The target was the 3-phenylpropionate dioxygenase ferredoxin subunit from Actinomycetes.

Target sequence: MDQPLADGSGNSTEIARCRLAQLRSGDGVSVPSAAGPIAIFEVEGEILAVQDTCTHEDASLADGFLDGHVIECPLHGGQFDIRSGLPVCLPAQLPLRRFETRSDGEFVYITT

Starting minibinder sequence: SEAERKAEWHAHEQLFLAAMMAVADDPNLTLDQKKAKLDEILADMLEVAKVFMGDNGAAEKYIAKYRRVFHRYVENQ

Co-folded model of the target and the binder:
Amino acid sequence: MDQPLADGSGNSTEIARCRLAQLRSGDGVSVPSAAGPIAIFEVEGEILAVQDTCTHEDASLADGFLDGHVIECPLHGGQFDIRSGLPVCLPAQLPLRRFETRSDGEFVYITT
Amino acid sequence: SEAERKAEWHAHEQLFLAAMMAVADDPNLTLDQKKAKLDEILADMLEVAKVFMGDNGAAEKYIAKYRRVFHRYVENQ
Repeated sequence: MDQPLADGSGNSTEIARCRLAQLRSGDGVSVPSAAGPIAIFEVEGEILAVQDTCTHEDASLADGFLDGHVIECPLHGGQFDIRSGLPVCLPAQLPLRRFETRSDGEFVYITT
Repeated sequence: SEAERKAEWHAHEQLFLAAMMAVADDPNLTLDQKKAKLDEILADMLEVAKVFMGDNGAAEKYIAKYRRVFHRYVENQ
């Protein structure tokens, strides 16, 4: 397993990564991390990462339905804007934790 | 508008999801009964999804993902 990269700034630490190629299908990718599983999406060239566990129910958001920047939970249909983490419609009520990302063209790195 | 059509589909979708969760969490149904009833709801959901997504395979792909999610959910109870 690849080890997390430390940012040279001292203000961010890699907690997860995936290969950029894994995002090309348009489906979300769930990766484990010390902060819990993280869902990673690529939308219109933007790489966005949020907590994978839906705040309404224990469902994987990487398994959900992505339309634009809106991810729909596959069990209860709650929707979240993945840029902000904010719920868009019921039954979603609590925001998703968001994570910073960067890419070197081969990997996407998720940092805290 | 496209936004209105998506909102209308989502409203139908939420009703189907509620019906499927009611089946999935029914303590009086066996696993086989849960799967059969889920598949009945999914068949109806597919016909509605075709109205909103067109007759191009998108609805089938969408509903197939729901089938995998809900079948896995009841199998893992």

All structures and binding effects described here were computed rather than measured.

The first mutant had aspartate in place of Glu13, a residue in the binder's first helix that lay near the like-charged Glu72 of the target. It was predicted to be a weaker binder than the starting design, which remained the running best. No reliable bound structure emerged. Aspartate shortened the side chain but kept its charge, so the repulsion probably persisted.

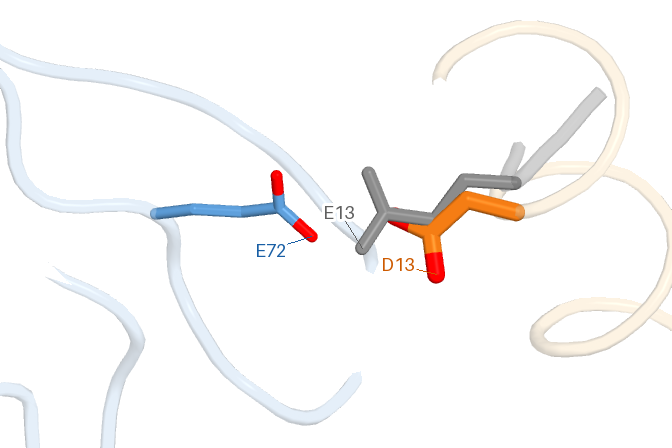
Aspartate (orange) in place of binder Glu13 (gray), beside target Glu72 (blue). Dashes in these pictures mark polar contacts in a single prediction; the text counts only contacts that most of the models share.

The second mutant had asparagine in place of His10, which reached from helix 1 to target Gly77, Gln79 and Cys89, hydrogen-bonding to Gln79 and the Gly77 backbone. The modelled complex was far looser than with the running best. Its geometry was uncertain, but a small amide presumably could not reproduce the ring's combination of packing and hydrogen bonding.

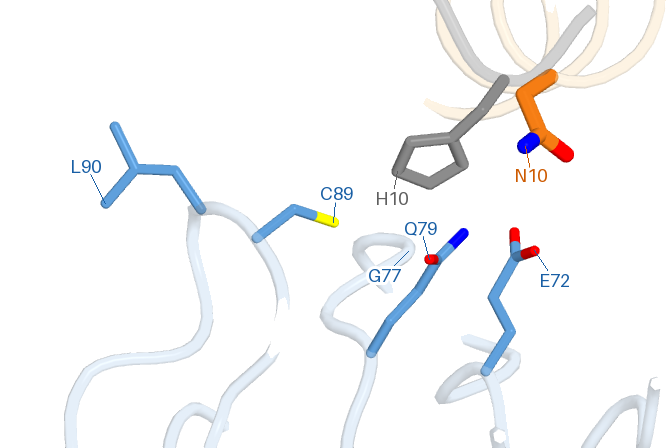
Asparagine in place of His10, with target Gly77, Gln79 and Cys89.

Aspartate was then tried in place of the same His10. In simulations, this mutant bound far less favorably than the running best and could not be placed with confidence. Besides removing the ring, it may have brought a negative charge too near target Glu72.

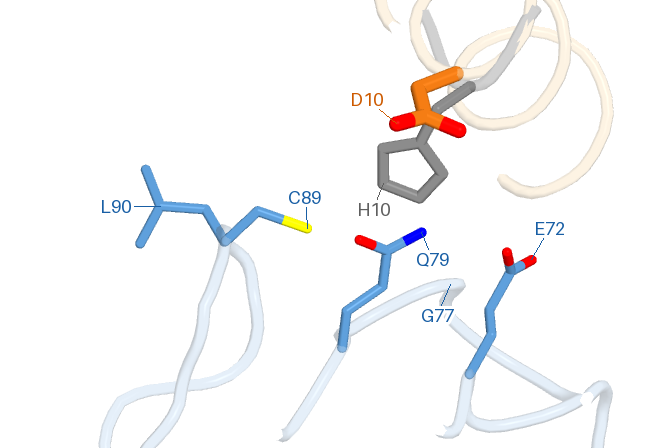
Aspartate in place of His10, overlaid on the earlier pose, with target Glu72, Gly77 and Gln79.

In the binder's third helix, histidine took the place of Phe70, which rested against target Leu75. If tested, this mutant would be expected to come out about level with the running best. Histidine kept that contact and hydrogen-bonded to the target's Pro74 backbone, but binder His10 lost its bond to Gly77 and its packing with Gln79. Gain and loss may have cancelled, and phenylalanine stayed.

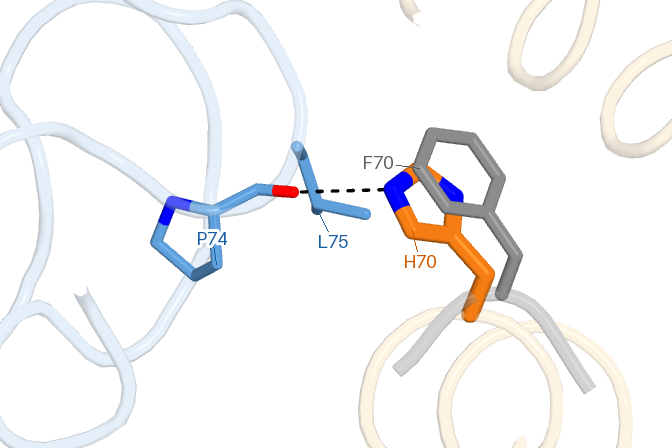
Histidine in place of Phe70, with target Pro74 and Leu75.

The next mutant had histidine in place of Tyr66, a helix 3 residue that lay against target Phe65 and Pro74 and hydrogen-bonded to Glu72. Predicted recognition of the target was about equal to that of the running best. Histidine preserved the packing and bonded to the Pro74 backbone instead, while binder His10 lost its bond to Gly77. This apparently even trade was not kept.

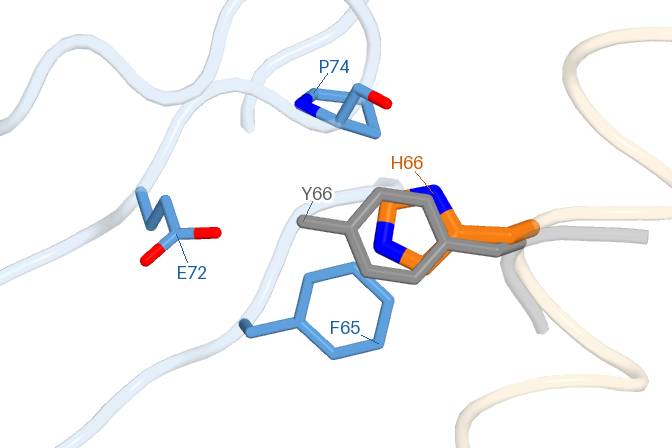
Histidine in place of Tyr66, with target Phe65, Glu72 and Pro74.

Asparagine was put in place of Lys6, which formed a salt bridge from helix 1 to target Asp67. This mutant was computed to be a weaker binder than the running best. It gave no dependable structure, but a neutral amide could not form that bridge, which was the likely cause.

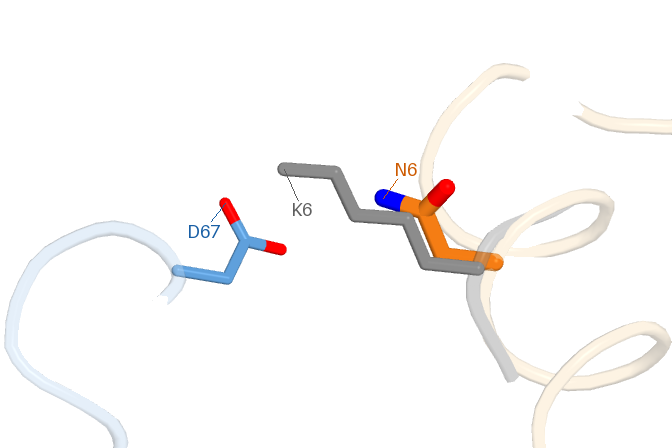
Asparagine in place of Lys6, overlaid on the earlier pose, with target Asp67.

Another mutant had arginine in place of Tyr66, the neighbor of target Phe65, Glu72 and Pro74. The complex was predicted to be tighter than with the running best. Arginine kept the packing, formed a salt bridge with Glu72 and hydrogen-bonded to the Pro74 backbone. The charge pairing probably outweighed the packing lost by binder His10 on target Gly77 and by binder Leu17 on target His76. This mutant became the running best.

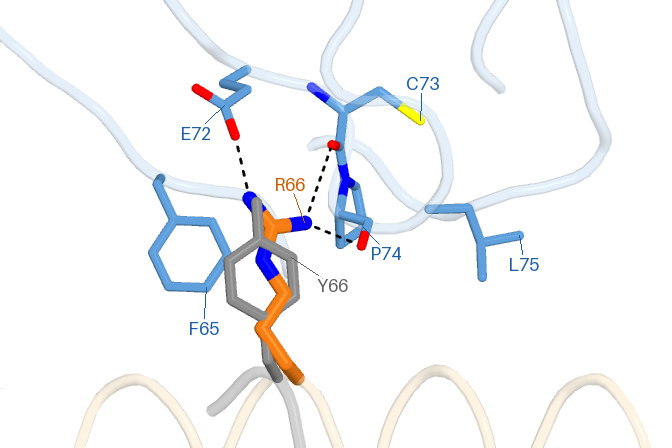
Arginine in place of Tyr66, with target Phe65, Glu72 and Pro74.

With Arg66 carried forward, leucine was tried in place of Lys6, the partner of target Asp67. In simulations, the mutant bound far less favorably than the running best. Its position on the target was unresolved, though a hydrocarbon side chain would offer the carboxylate neither an opposite charge nor a hydrogen bond.

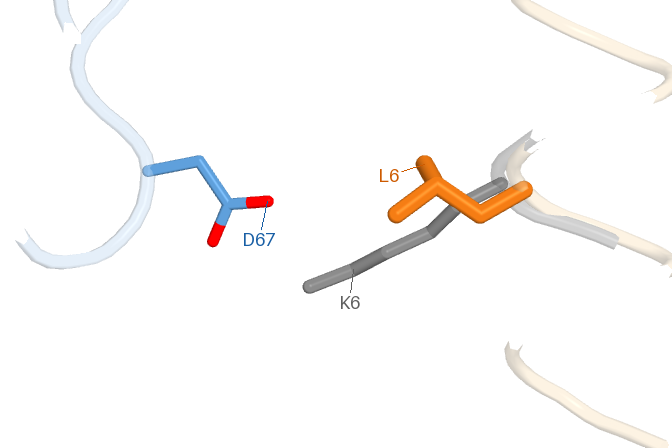
Leucine in place of Lys6, overlaid on the earlier pose, with target Asp67.

Histidine followed in place of the same Lys6. In a test, it would be expected to finish behind the running best. It only grazed target Asp67, and binder Gln14 lost its hydrogen bond to the target's Leu90 backbone. Histidine, shorter and mostly uncharged, seemed unable to stand in for lysine.

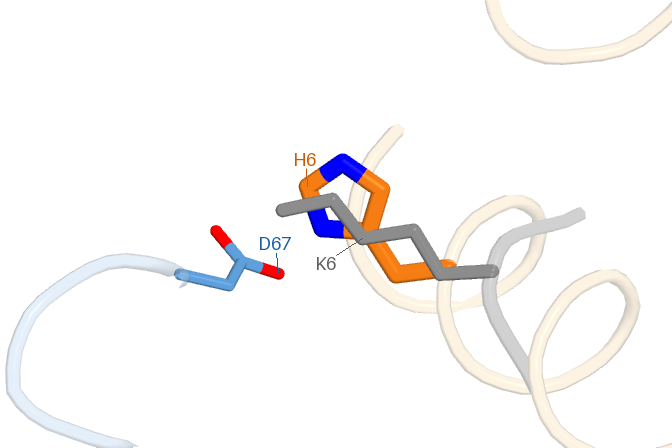
Histidine in place of Lys6, with target Asp67.

Next came tyrosine in place of Glu13, the acid facing target Glu72. Computed recognition was poorer than in the running best. The ring lay against Glu72 and hydrogen-bonded to target Gln79 and the Gly77 backbone. However, binder His10 lost its packing with Gln79, and binder Gln14 its bond to Leu90, suggesting that the bulky ring made its contacts at its neighbors' expense.

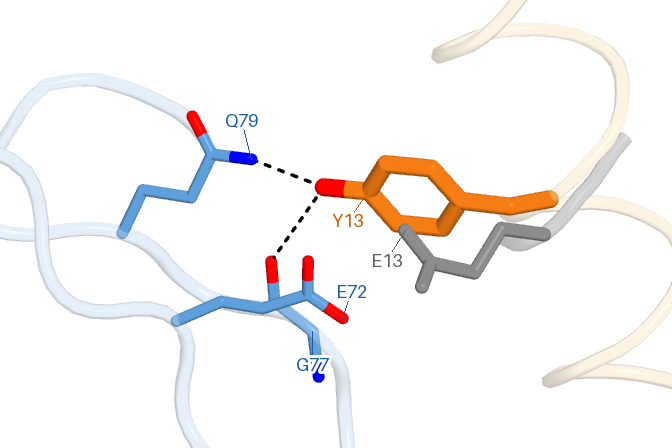
Tyrosine in place of Glu13, with target Glu72, Gly77 and Gln79.

Histidine was introduced in place of Leu17, a helix 1 residue then in only light contact with target Glu72 and the stretch from Pro74 to Gly77. The mutant was predicted to be a far weaker binder than the running best. No trustworthy arrangement was found, but a polar ring may have been ill suited to this largely nonpolar patch.

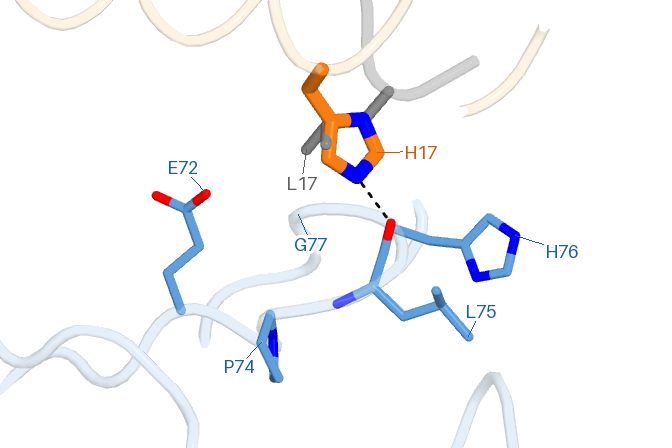
Histidine in place of Leu17, with target Glu72 and Pro74 through Gly77.

In helix 3, glutamine took the place of Tyr62, which leaned on target Phe65. The modelled complex was tighter than with the running best. Glutamine still met Phe65, and binder Leu17 regained its packing against target His76, although the local contacts did not explain the improvement. Gln62 joined Arg66 in the running best.

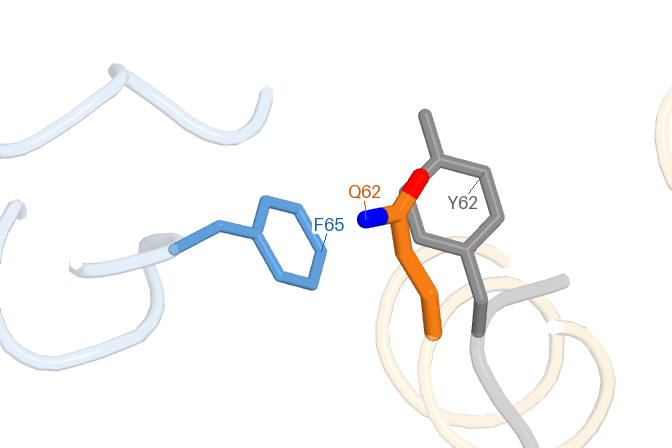
Glutamine in place of Tyr62, with target Phe65.

The following mutant had glutamate in place of Arg66, which touched target Phe65, paired with Glu72 and bonded to the Pro74 backbone. In simulations, it bound far less favorably than the running best, with no well-defined binding mode. Reversing the charge presumably turned attraction to Glu72 into repulsion.

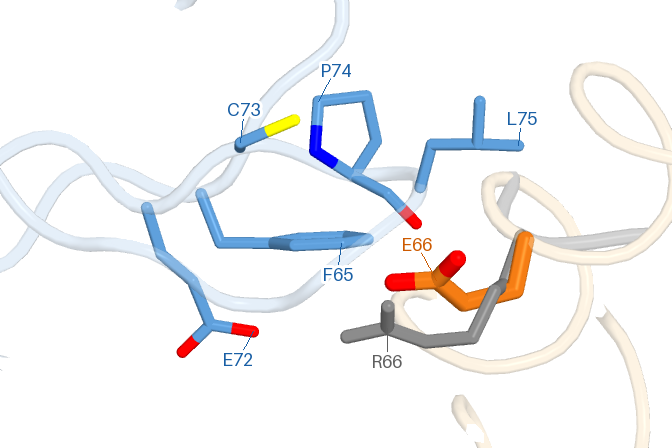
Glutamate in place of Arg66, overlaid on the earlier pose, with target Phe65, Glu72 and Pro74.

Isoleucine was tried in place of Gln14 in helix 1, which at this stage only brushed target His76, Gly77, Leu90 and Pro91. If tested, it would be expected to come out roughly level with the running best. Isoleucine settled against Gly77, but this contact apparently added little, and glutamine was retained.

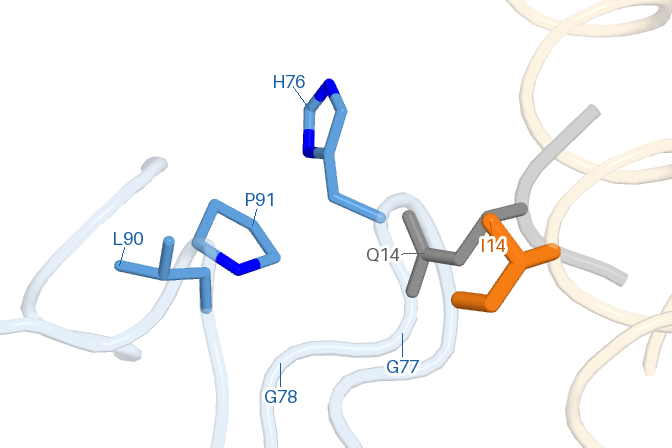
Isoleucine in place of Gln14, with target His76, Gly77, Leu90 and Pro91.

Valine was then put in place of Glu13, still close to target Glu72. Predicted recognition was greatly improved over the running best. Valine itself scarcely reached Glu72, but binder His10 now lay against that residue and bonded to the target's Gly77 backbone. Binder Lys6 gained packing with target Asp67, while binder Arg66 lost its bond to Pro74. Valine probably removed the repulsion that aspartate had kept, without the bulk of tyrosine. It was carried into the running best.

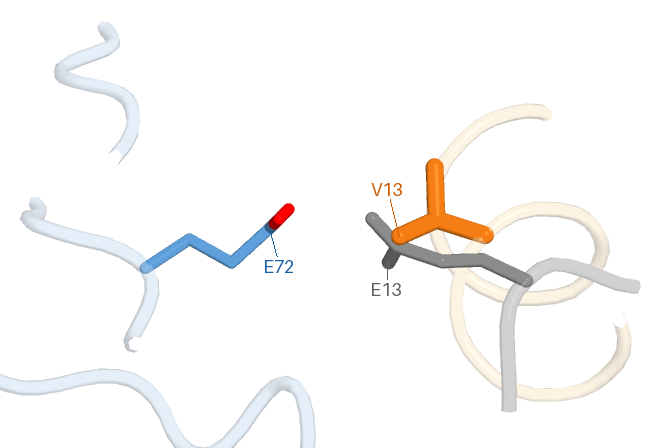
Valine in place of Glu13, with target Glu72.

The next mutant had phenylalanine in place of Lys65. This helix 3 lysine formed a salt bridge with target Asp27, hydrogen-bonded to the Gly64 backbone and lay along Asp63 and Phe65. The mutant was computed to be a far weaker binder than the running best. The ring kept the packing but lost both polar interactions. New hydrogen bonds from binder His10 and Gln14 to target Glu72 and Gly77, respectively, apparently could not compensate.

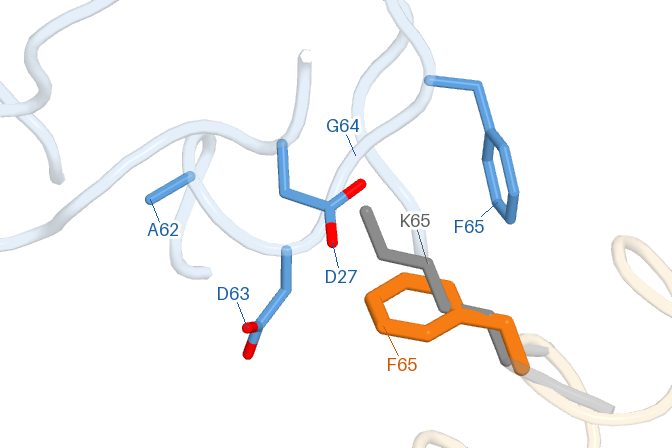
Phenylalanine in place of Lys65, with target Asp27, Asp63, Gly64 and Phe65.

Histidine in place of Leu17 was tried again, now that the leucine sat against target Leu75 and His76. The predicted complex was far looser than with the running best. Histidine touched Pro74, Leu75 and His76 and bonded to the backbones of Leu75 and Gly77, so contacts alone did not explain the result. Burying a polar ring may have cost more than those bonds repaid.

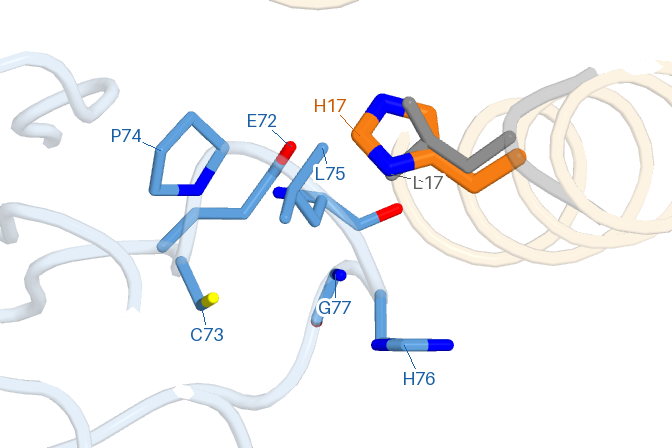
Histidine in place of Leu17, with target Pro74, Leu75, His76 and Gly77.

Further along helix 1, isoleucine took the place of Met21, which also contacted target Leu75 and His76. In simulations, the mutant bound about as favorably as the running best. It kept only the His76 contact, suggesting some latitude in hydrophobic shape here. Methionine stayed.

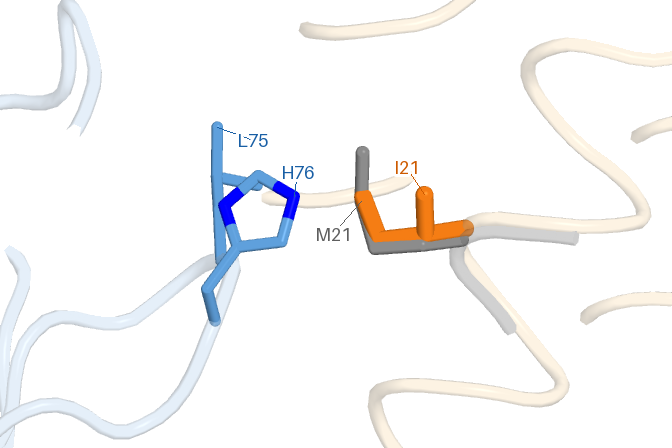
Isoleucine in place of Met21, with target Leu75 and His76.

Aspartate was put in place of Phe70, the ring resting on target Leu75. If tested, this mutant would be expected to fall behind the running best. Aspartate made no lasting contact with the target, although binder Lys65 gained a hydrogen bond to the target's Ala62 backbone. Unlike either ring at this position, the small acid probably left Leu75 less well covered.

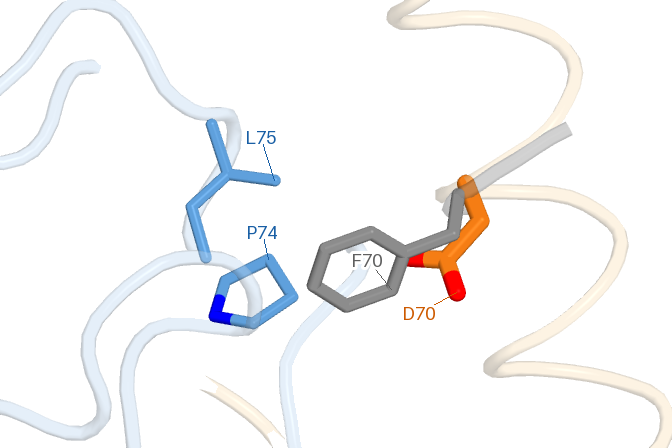
Aspartate in place of Phe70, with target Pro74 and Leu75.

The best design overall had valine in place of Glu13, glutamine in place of Tyr62 and arginine in place of Tyr66. It was predicted to bind far better than the starting design, and its interface was modelled with confidence.

Final sequence: SEAERKAEWHAHVQLFLAAMMAVADDPNLTLDQKKAKLDEILADMLEVAKVFMGDNGAAEKQIAKRRRVFHRYVENQ

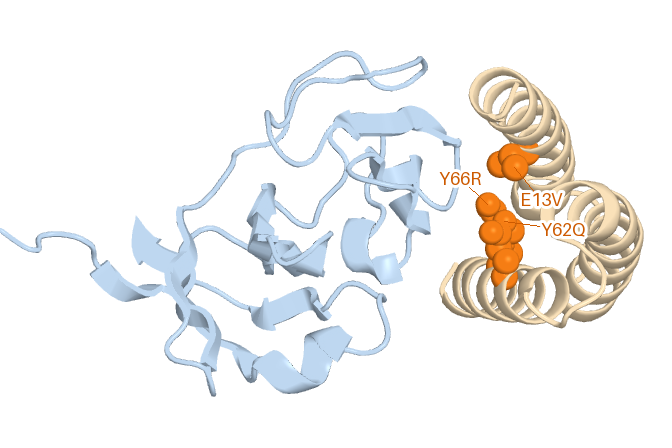
The final complex, with the target pale blue, the binder pale orange and the side chains that differ from the start as orange spheres.

For this target, the predictions favored positive charges opposite its acids: binder Lys6 against target Asp67, Lys65 against Asp27 and Arg66 against Glu72. They also favored binder His10 beside target Gly77 and Gln79, a small uncharged residue such as valine at position 13, and glutamine over tyrosine at 62. The target's loop from Pro74 to His76 was well served by leucine at binder position 17, methionine or isoleucine at 21, and a ring at 70. Binder Val69 and Tyr73 also covered this loop, and Arg72 paired with target Asp63, though none of these was varied. The predictions argued against acids at binder positions 10, 13, 66 and 70, tyrosine at 13, histidine at 17, and giving up Lys6, His10 or Lys65.